# Reshaping a nanobody against a DUF302 protein

Our target is a DUF302 domain-containing protein from Actinomycetota.

Target sequence: MEFTIAADLPIPYDEAVTRTRAGLADAGFGVLTEIDIKATLKKKLDVDVAPKIILGACQPSFAHAALQADPRIAVIMPCNVVVSANGEAGSRIEILDPGTMEKFTGAAELGPIAADARARLTDMLDSLVTGAGA

Starting nanobody, numbered sequentially along the chain, as is the target: QVKLEESGGGLVQAGGSLRLSCAASGSTSRIDYMGWFRQAPGKEREFVADIRTSRGKPYYADSVKGRFTIYRDNYKNTVYLQMNSLKPEDTAVYYCNALDLEDFRPYWGQGTQVTVSS

This is the structural model for those sequences.
Amino acid sequence: MEFTIAADLPIPYDEAVTRTRAGLADAGFGVLTEIDIKATLKKKLDVDVAPKIILGACQPSFAHAALQADPRIAVIMPCNVVVSANGEAGSRIEILDPGTMEKFTGAAELGPIAADARARLTDMLDSLVTGAGA
Amino acid sequence: QVKLEESGGGLVQAGGSLRLSCAASGSTSRIDYMGWFRQAPGKEREFVADIRTSRGKPYYADSVKGRFTIYRDNYKNTVYLQMNSLKPEDTAVYYCNALDLEDFRPYWGQGTQVTVSS
Repeated sequence: MEFTIAADLPIPYDEAVTRTRAGLADAGFGVLTEIDIKATLKKKLDVDVAPKIILGACQPSFAHAALQADPRIAVIMPCNVVVSANGEAGSRIEILDPGTMEKFTGAAELGPIAADARARLTDMLDSLVTGAGA
Repeated sequence: QVKLEESGGGLVQAGGSLRLSCAASGSTSRIDYMGWFRQAPGKEREFVADIRTSRGKPYYADSVKGRFTIYRDNYKNTVYLQMNSLKPEDTAVYYCNALDLEDFRPYWGQGTQVTVSS
């Protein structure tokens, strides 16, 4: 089952994180949580891994509407946006497909909310790919 | 604190047009997006359109694409919704919406009624 939307960028990890934060804001998404996987594993386990960060992002009005439609959506909200290094010069962005909200809950009223969110995040990814290709 | 005031609703025949306005006042420098939701009787509130208060592209719900246009007057902190080719299913209370993304705060107006008769 496909549960993510994703893009590969020919830019380094740090730049990709910076651009992803800006793209989320341009799409109306605020970042509520973040987990730096590399830093966390080094600190807790003394293990070196490639850079990876998890950004928990929501559009506030969509989030409010989704919680009112089915409060169980809180289990998979905010949508995780993962930025990973792909070598020294590349990166990958993976985002939880908002369509999973309707699929997992069975609440049909989440369909339009999910479609609106998915369209914005897909447009953001397309813009990041286009901007990175320059 | 942000206050939103809608105007421009009313009764119109199918195929007609209306323009809604929403003026923001108060701490408006923190507002990142302004836009519109609507709610018909017995239905959930649904997204219509929004636009970033800085330079950015507008977004539309599929049900209004090609018929509705959102635009803003940066000078007056006002957003407009031009609604063309109106249909009876567009009948709803239209709510202005504004977003402060840093504080994760949506603001809502009191709503303006749009009624489209056949």

Every structure here is computer-generated, and every effect on binding is predicted from those structures rather than measured.

## Round 1: R105T

The R105T variant is predicted to bind worse than the starting design. Our Arg105, in CDR3, has no steady target contact, yet with threonine the nanobody cannot be placed reliably. The contacts don't tell us why.

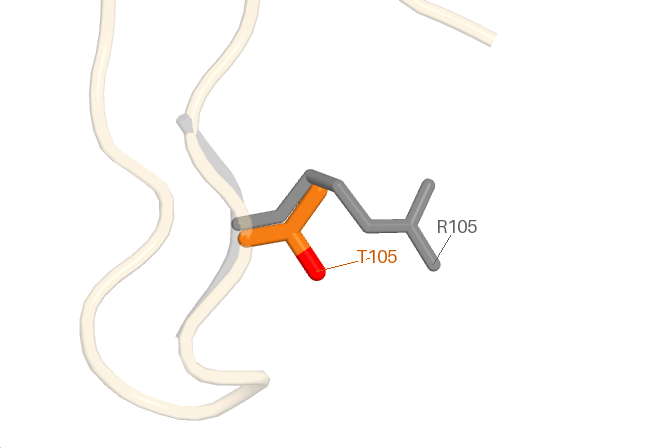
R105T, with no target residue near enough to draw; in close-ups, old side chains are gray, new ones orange and target residues blue. In every panel, a dashed line is a polar contact in that particular model; the description keeps to bonds found in a majority of the models.

## Round 2: Y33E+K57S+F104W

Should the binder carry Y33E+K57S+F104W, its predicted affinity falls sharply. Beforehand, our Tyr33 hydrogen-bonds to the target's backbone at Asp26 and Gly28, our Lys57 pairs with its Asp123, and our Phe104 rests on its Leu32, Cys58 and Pro60. Afterwards, no convincing complex forms, and we can't single out one swap.

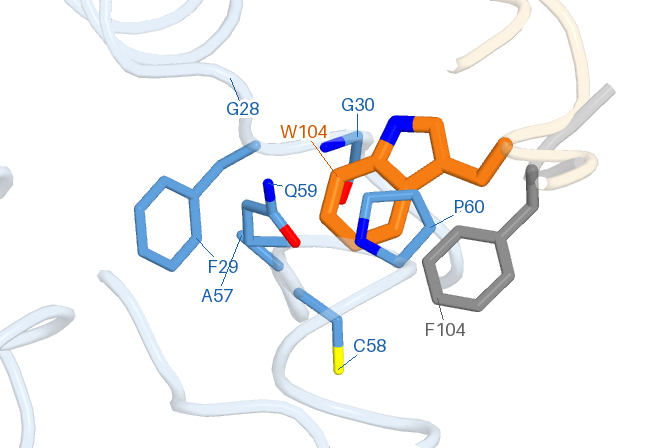
F104W, overlaid on the earlier pose, near target Gly30, Cys58 and Pro60.

## Round 3: L101Y

If L101Y goes ahead, the starting design remains by far the better predicted binder. Our Leu101, in CDR3, lies against target Ala25, Gly28 and Pro60. Tyrosine leaves the binding mode uncertain, perhaps because its long, rigid ring won't fit there.

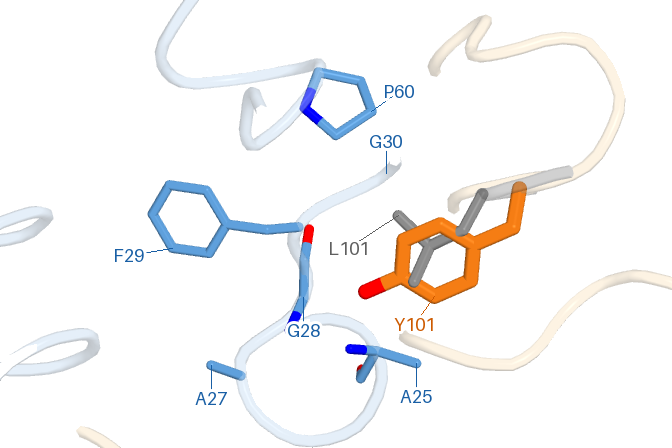
L101Y, overlaid on the earlier pose, near target Ala25, Gly28 and Pro60.

## Round 4: R52N+P106V

The R52N+P106V variant performs better in prediction than the starting design, so we keep both swaps. In CDR2, Arg52's salt bridge to target Asp26 gives way to a glancing asparagine contact, while our Arg55 settles against that aspartate. In CDR3, valine meets target Pro60 as proline did, and our framework Trp108 leaves target Ser61. Either swap could supply the gain.

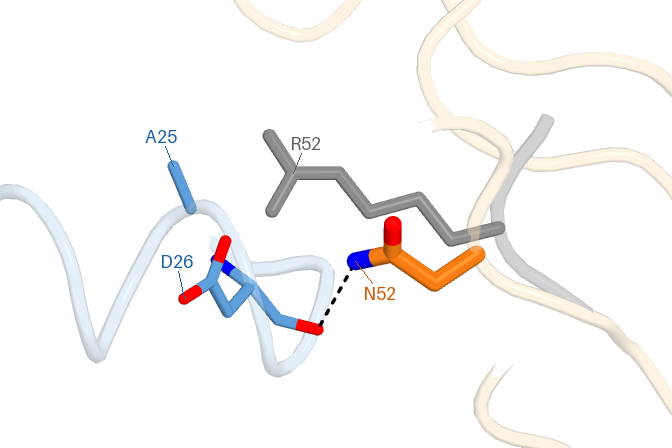
R52N beside target Ala25 and Asp26.

## Round 5: F104H

Give the binder F104H, and its expected affinity drops steeply. Our Phe104 covers target Leu32, Cys58 and Pro60, whereas histidine yields no trustworthy placement. That greasy patch is probably a poor home for a polar ring.

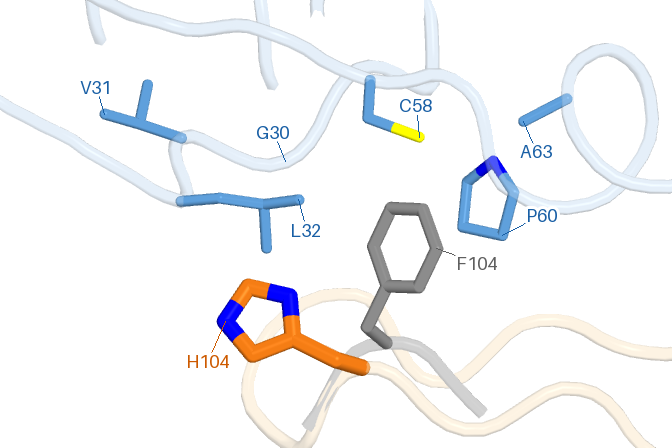
F104H near target Leu32, Cys58 and Pro60.

## Round 6: L101Y+V106W

If we make L101Y+V106W, the best design so far stays far ahead in predicted binding. Our Leu101 now spans target Ala25, Gly28, Phe29, Gly30 and Pro60, and our Val106 shares that proline. With two bulky aromatics, the model finds no dependable fit. Crowding is plausible, though remember that L101Y did badly alone.

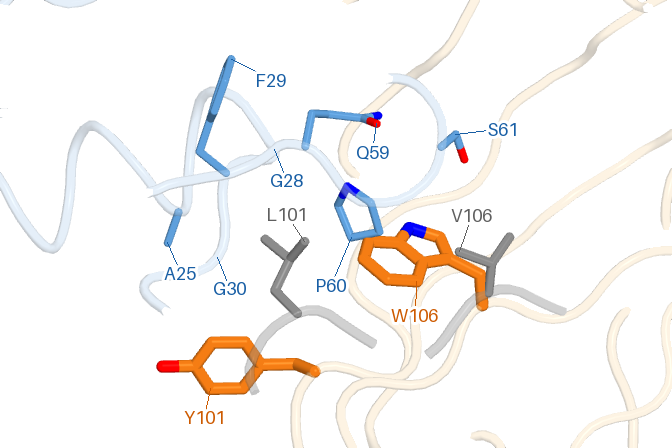
L101Y+V106W, overlaid on the earlier pose, near target Gly28, Pro60 and Ser61.

## Round 7: S54T

The S54T variant is computed to perform on par with the best design so far. Neither side chain at this CDR2 position holds a lasting target contact, so the extra methyl presumably has little to do. Ser54 stays.

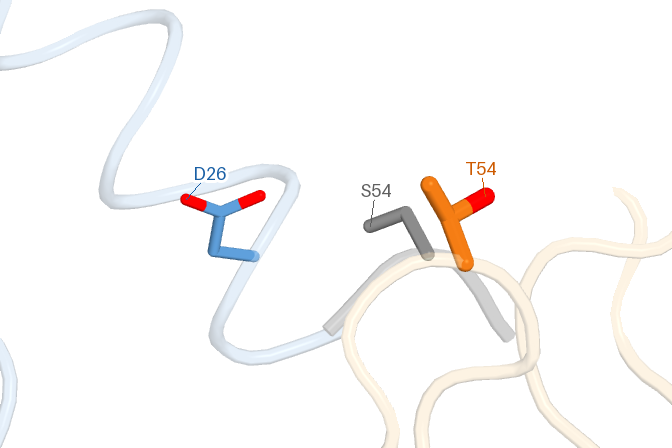
S54T near target Asp26.

## Round 8: Y33F

Should the binder carry Y33F, its predicted affinity rises substantially, and we carry it forward. Look at what changes in CDR1: the ring still lies on target Asp26, Ala27 and Gly28, but the hydrogen bond to Asp26's backbone disappears. Burying a hydroxyl means stripping away water, and perhaps this bond never repaid that cost.

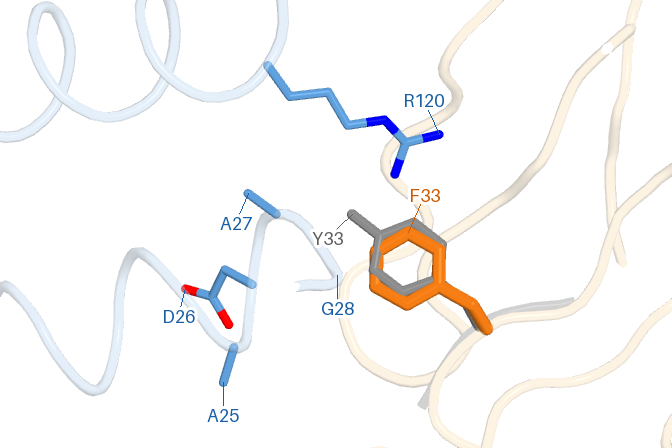
Y33F beside target Asp26, Ala27 and Gly28.

## Round 9: Y59Q

If Y59Q goes ahead, the best design so far remains much the stronger modelled binder. Both side chains at this CDR2 position touch target Arg120, but an aromatic face probably supports arginine better than a flexible amide does. Our framework Glu44 also comes up against target Glu109, putting like charges together.

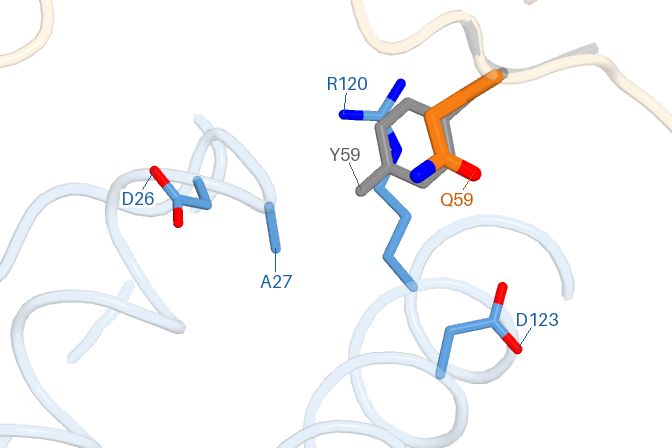
Y59Q near target Arg120 and Asp123.

## Round 10: D50N+F104W

The D50N+F104W variant is predicted to perform far worse than the best design so far. Neutralizing our Asp50, in CDR2, reduces its salt bridge with target Arg120 to a hydrogen bond. Our Trp104 keeps phenylalanine's contacts and adds target Ala63. Lost charge, extra bulk or both could be responsible.

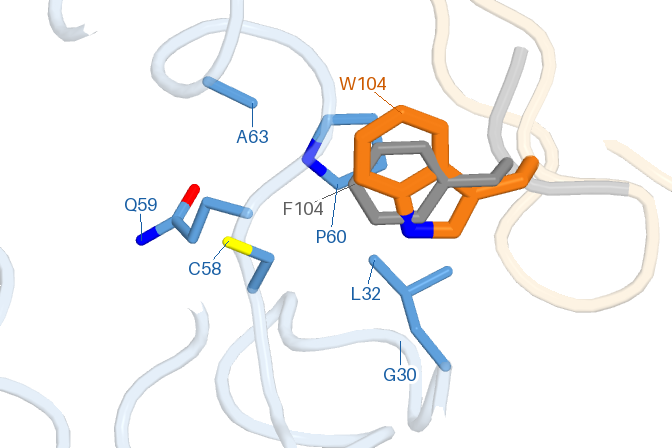
F104W near target Leu32, Cys58, Pro60 and Ala63.

## Round 11: F104Y

With F104Y, the binder's computed affinity falls. The ring still meets target Leu32, Cys58 and Pro60, but our Leu101 loses touch with target Phe29. The hydroxyl may suit this nonpolar patch poorly, or nudge the loop.

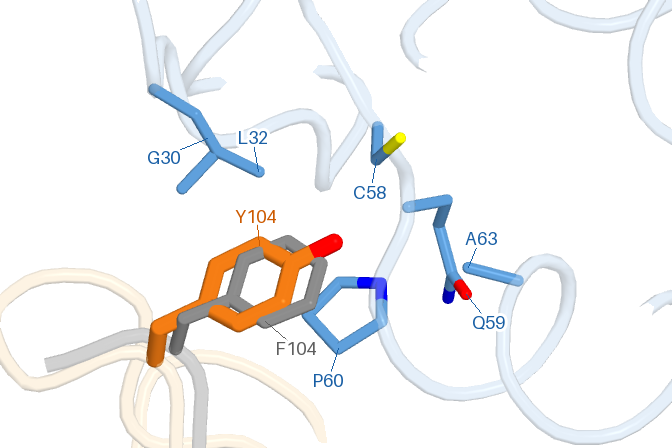
F104Y beside target Leu32, Cys58 and Pro60.

## Round 12: R55K+L99N+F104I

If we make R55K+L99N+F104I, the best design so far is outperformed in predicted binding, so all three swaps stay. Our Lys55 preserves arginine's salt bridge to target Asp26. In CDR3, Asn99 keeps leucine's contact with target Pro60 and adds hydrogen bonds to the flanking Gln59 and Ser61. Our Ile104 holds the hydrophobic patch and also reaches target Gly30. So a ring isn't essential there, although we can't divide up the credit.

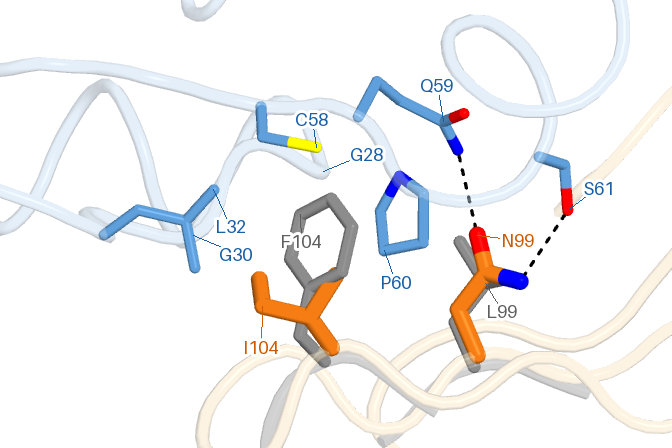
F104I and L99N near target Leu32, Gln59, Pro60 and Ser61.

## Round 13: R105M+V106T

The R105M+V106T variant comes out about level with the best design so far in predicted binding, and we leave it behind. Our residue 105 only grazes target Pro60 either way. Our Thr106 keeps that proline and adds target His64, while our Trp108 gains target Ser61 and His64. But our Asn99 loses its bond to target Gln59, and our Glu44 meets target Glu109. The changes may cancel.

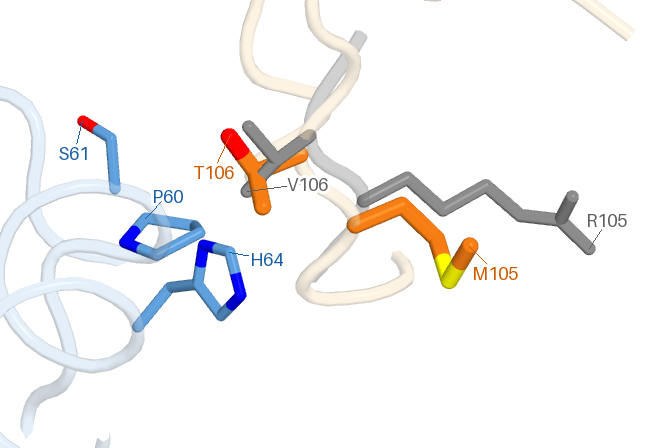
R105M+V106T near target Pro60, Ser61 and His64.

## Round 14: Y59I+N97A+L101F

Should the binder carry Y59I+N97A+L101F, its expected affinity plunges. We remove the ring against target Arg120, delete the amide bonded to target Ser61, and enlarge the leucine beside target Gly28 and Pro60. No reliable arrangement emerges, and any of the three could contribute.

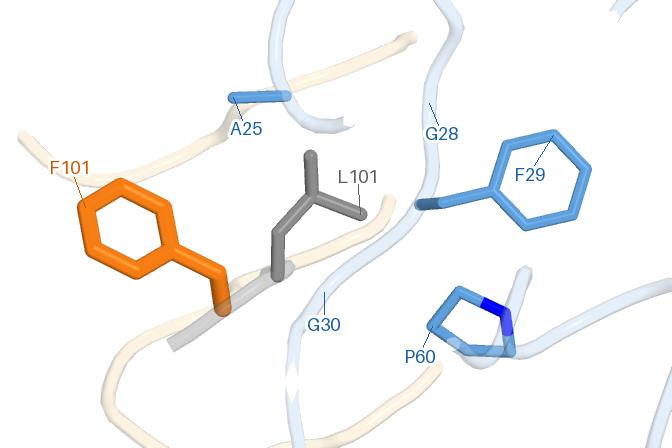
L101F, overlaid on the earlier pose, near target Ala25, Gly28 and Pro60.

## Round 15: F33Y+K55R+V106Y

If F33Y+K55R+V106Y goes ahead, the best design so far keeps a wide predicted lead. The replaced residues touch the target's Asp26 to Gly28 stretch and Pro60; the variant's placement is too uncertain to read. Two swaps restore earlier residues, including the hydroxyl disfavored in round 8, and our new Tyr106 may be too large.

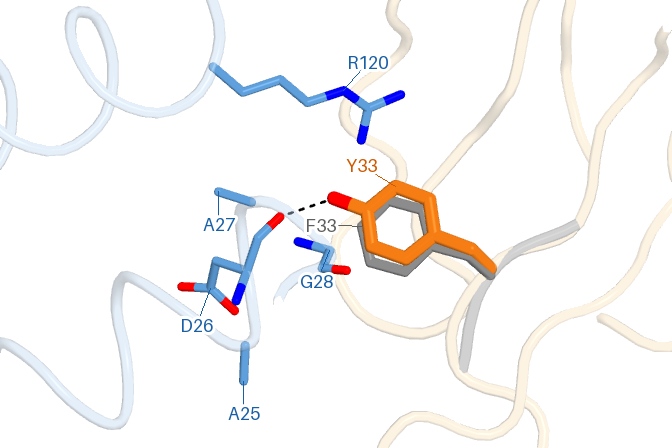
F33Y near target Asp26, Ala27 and Gly28.

## Round 16: F33H+D50H+N99T

The F33H+D50H+N99T variant is modelled to bind far worse than the best design so far. Our His33 gains a backbone hydrogen bond to target Asp26. However, our His50 offers target Arg120 a hydrogen bond in place of a salt bridge, and our Thr99 loses the bonds to target Gln59 and Ser61. Each change may cost something.

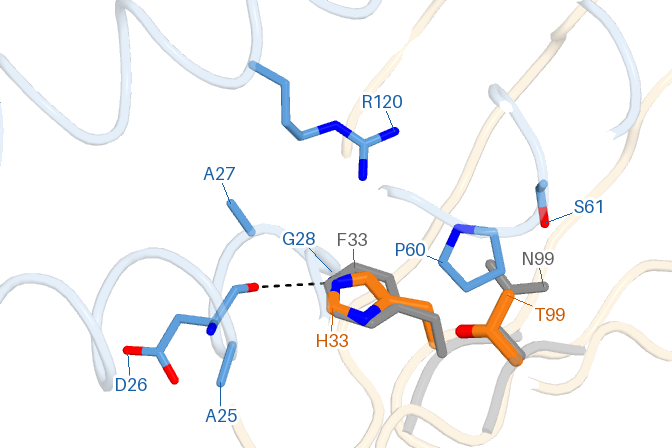
F33H and N99T near target Asp26, Gly28, Pro60 and Ser61.

## Round 17: F33Y+N99V

Give the binder F33Y+N99V, and its predicted affinity falls a long way. Our Tyr33 leaves target Asp26 and Ala27 and hydrogen-bonds to target Gln59. Our Val99 still touches target Pro60 but cannot make asparagine's side-chain hydrogen bonds. Both swaps plausibly hurt, and we keep neither.

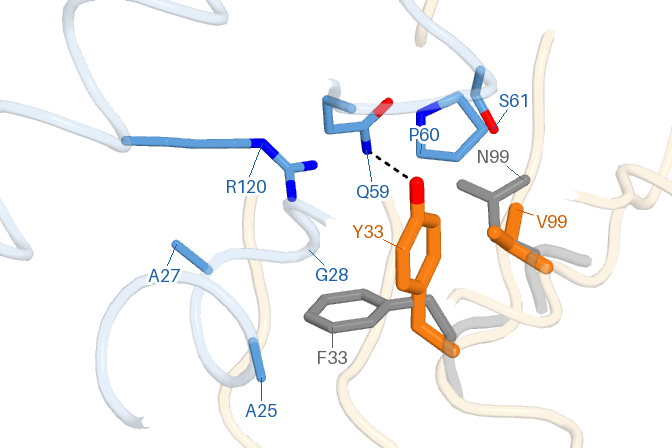
F33Y+N99V near target Gly28, Gln59, Pro60 and Ser61.

## What this target wants

The best design overall comes from round 12. It carries Y33F+R52N+R55K+L99N+F104I+P106V and is predicted to bind far better than the start, with a confidently modelled interface.

Final sequence: QVKLEESGGGLVQAGGSLRLSCAASGSTSRIDFMGWFRQAPGKEREFVADINTSKGKPYYADSVKGRFTIYRDNYKNTVYLQMNSLKPEDTAVYYCNANDLEDIRVYWGQGTQVTVSS

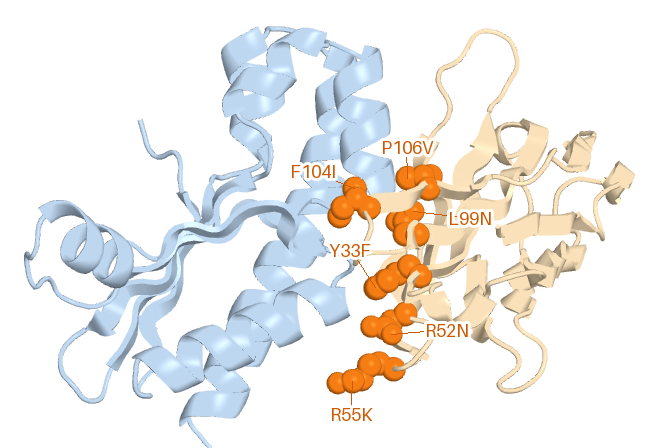
The final complex, with the target pale blue, the binder pale orange and side chains changed from the start as orange spheres.

So what do the predictions favor? First, nonpolar packing: our Phe33 over target Asp26 to Gly28, and our Leu101, Ile104 and Val106 around target Pro60. Our framework Phe37 and Phe47 meet target Phe62, though neither was varied.

Second, they favor matched partners nearby. Our Asp50 and aromatic Tyr59 hold target Arg120, while our Lys55 and Lys57 pair with target Asp26 and Asp123. Our Asn52 bonds to the target's Asp26 backbone, our Asn97 to its Ser61, and our Asn99 to its Gln59 and Ser61. Most of these were changed only in combination, so their individual worth is uncertain.

Finally, the predictions steer us away from polar rings at binder positions 33 and 104, aromatics at 101 and losing the ring at 59, and more tentatively from neutralizing 50 or putting large aromatics at 106. As position 33 shows us, an extra hydrogen bond doesn't always mean better predicted binding.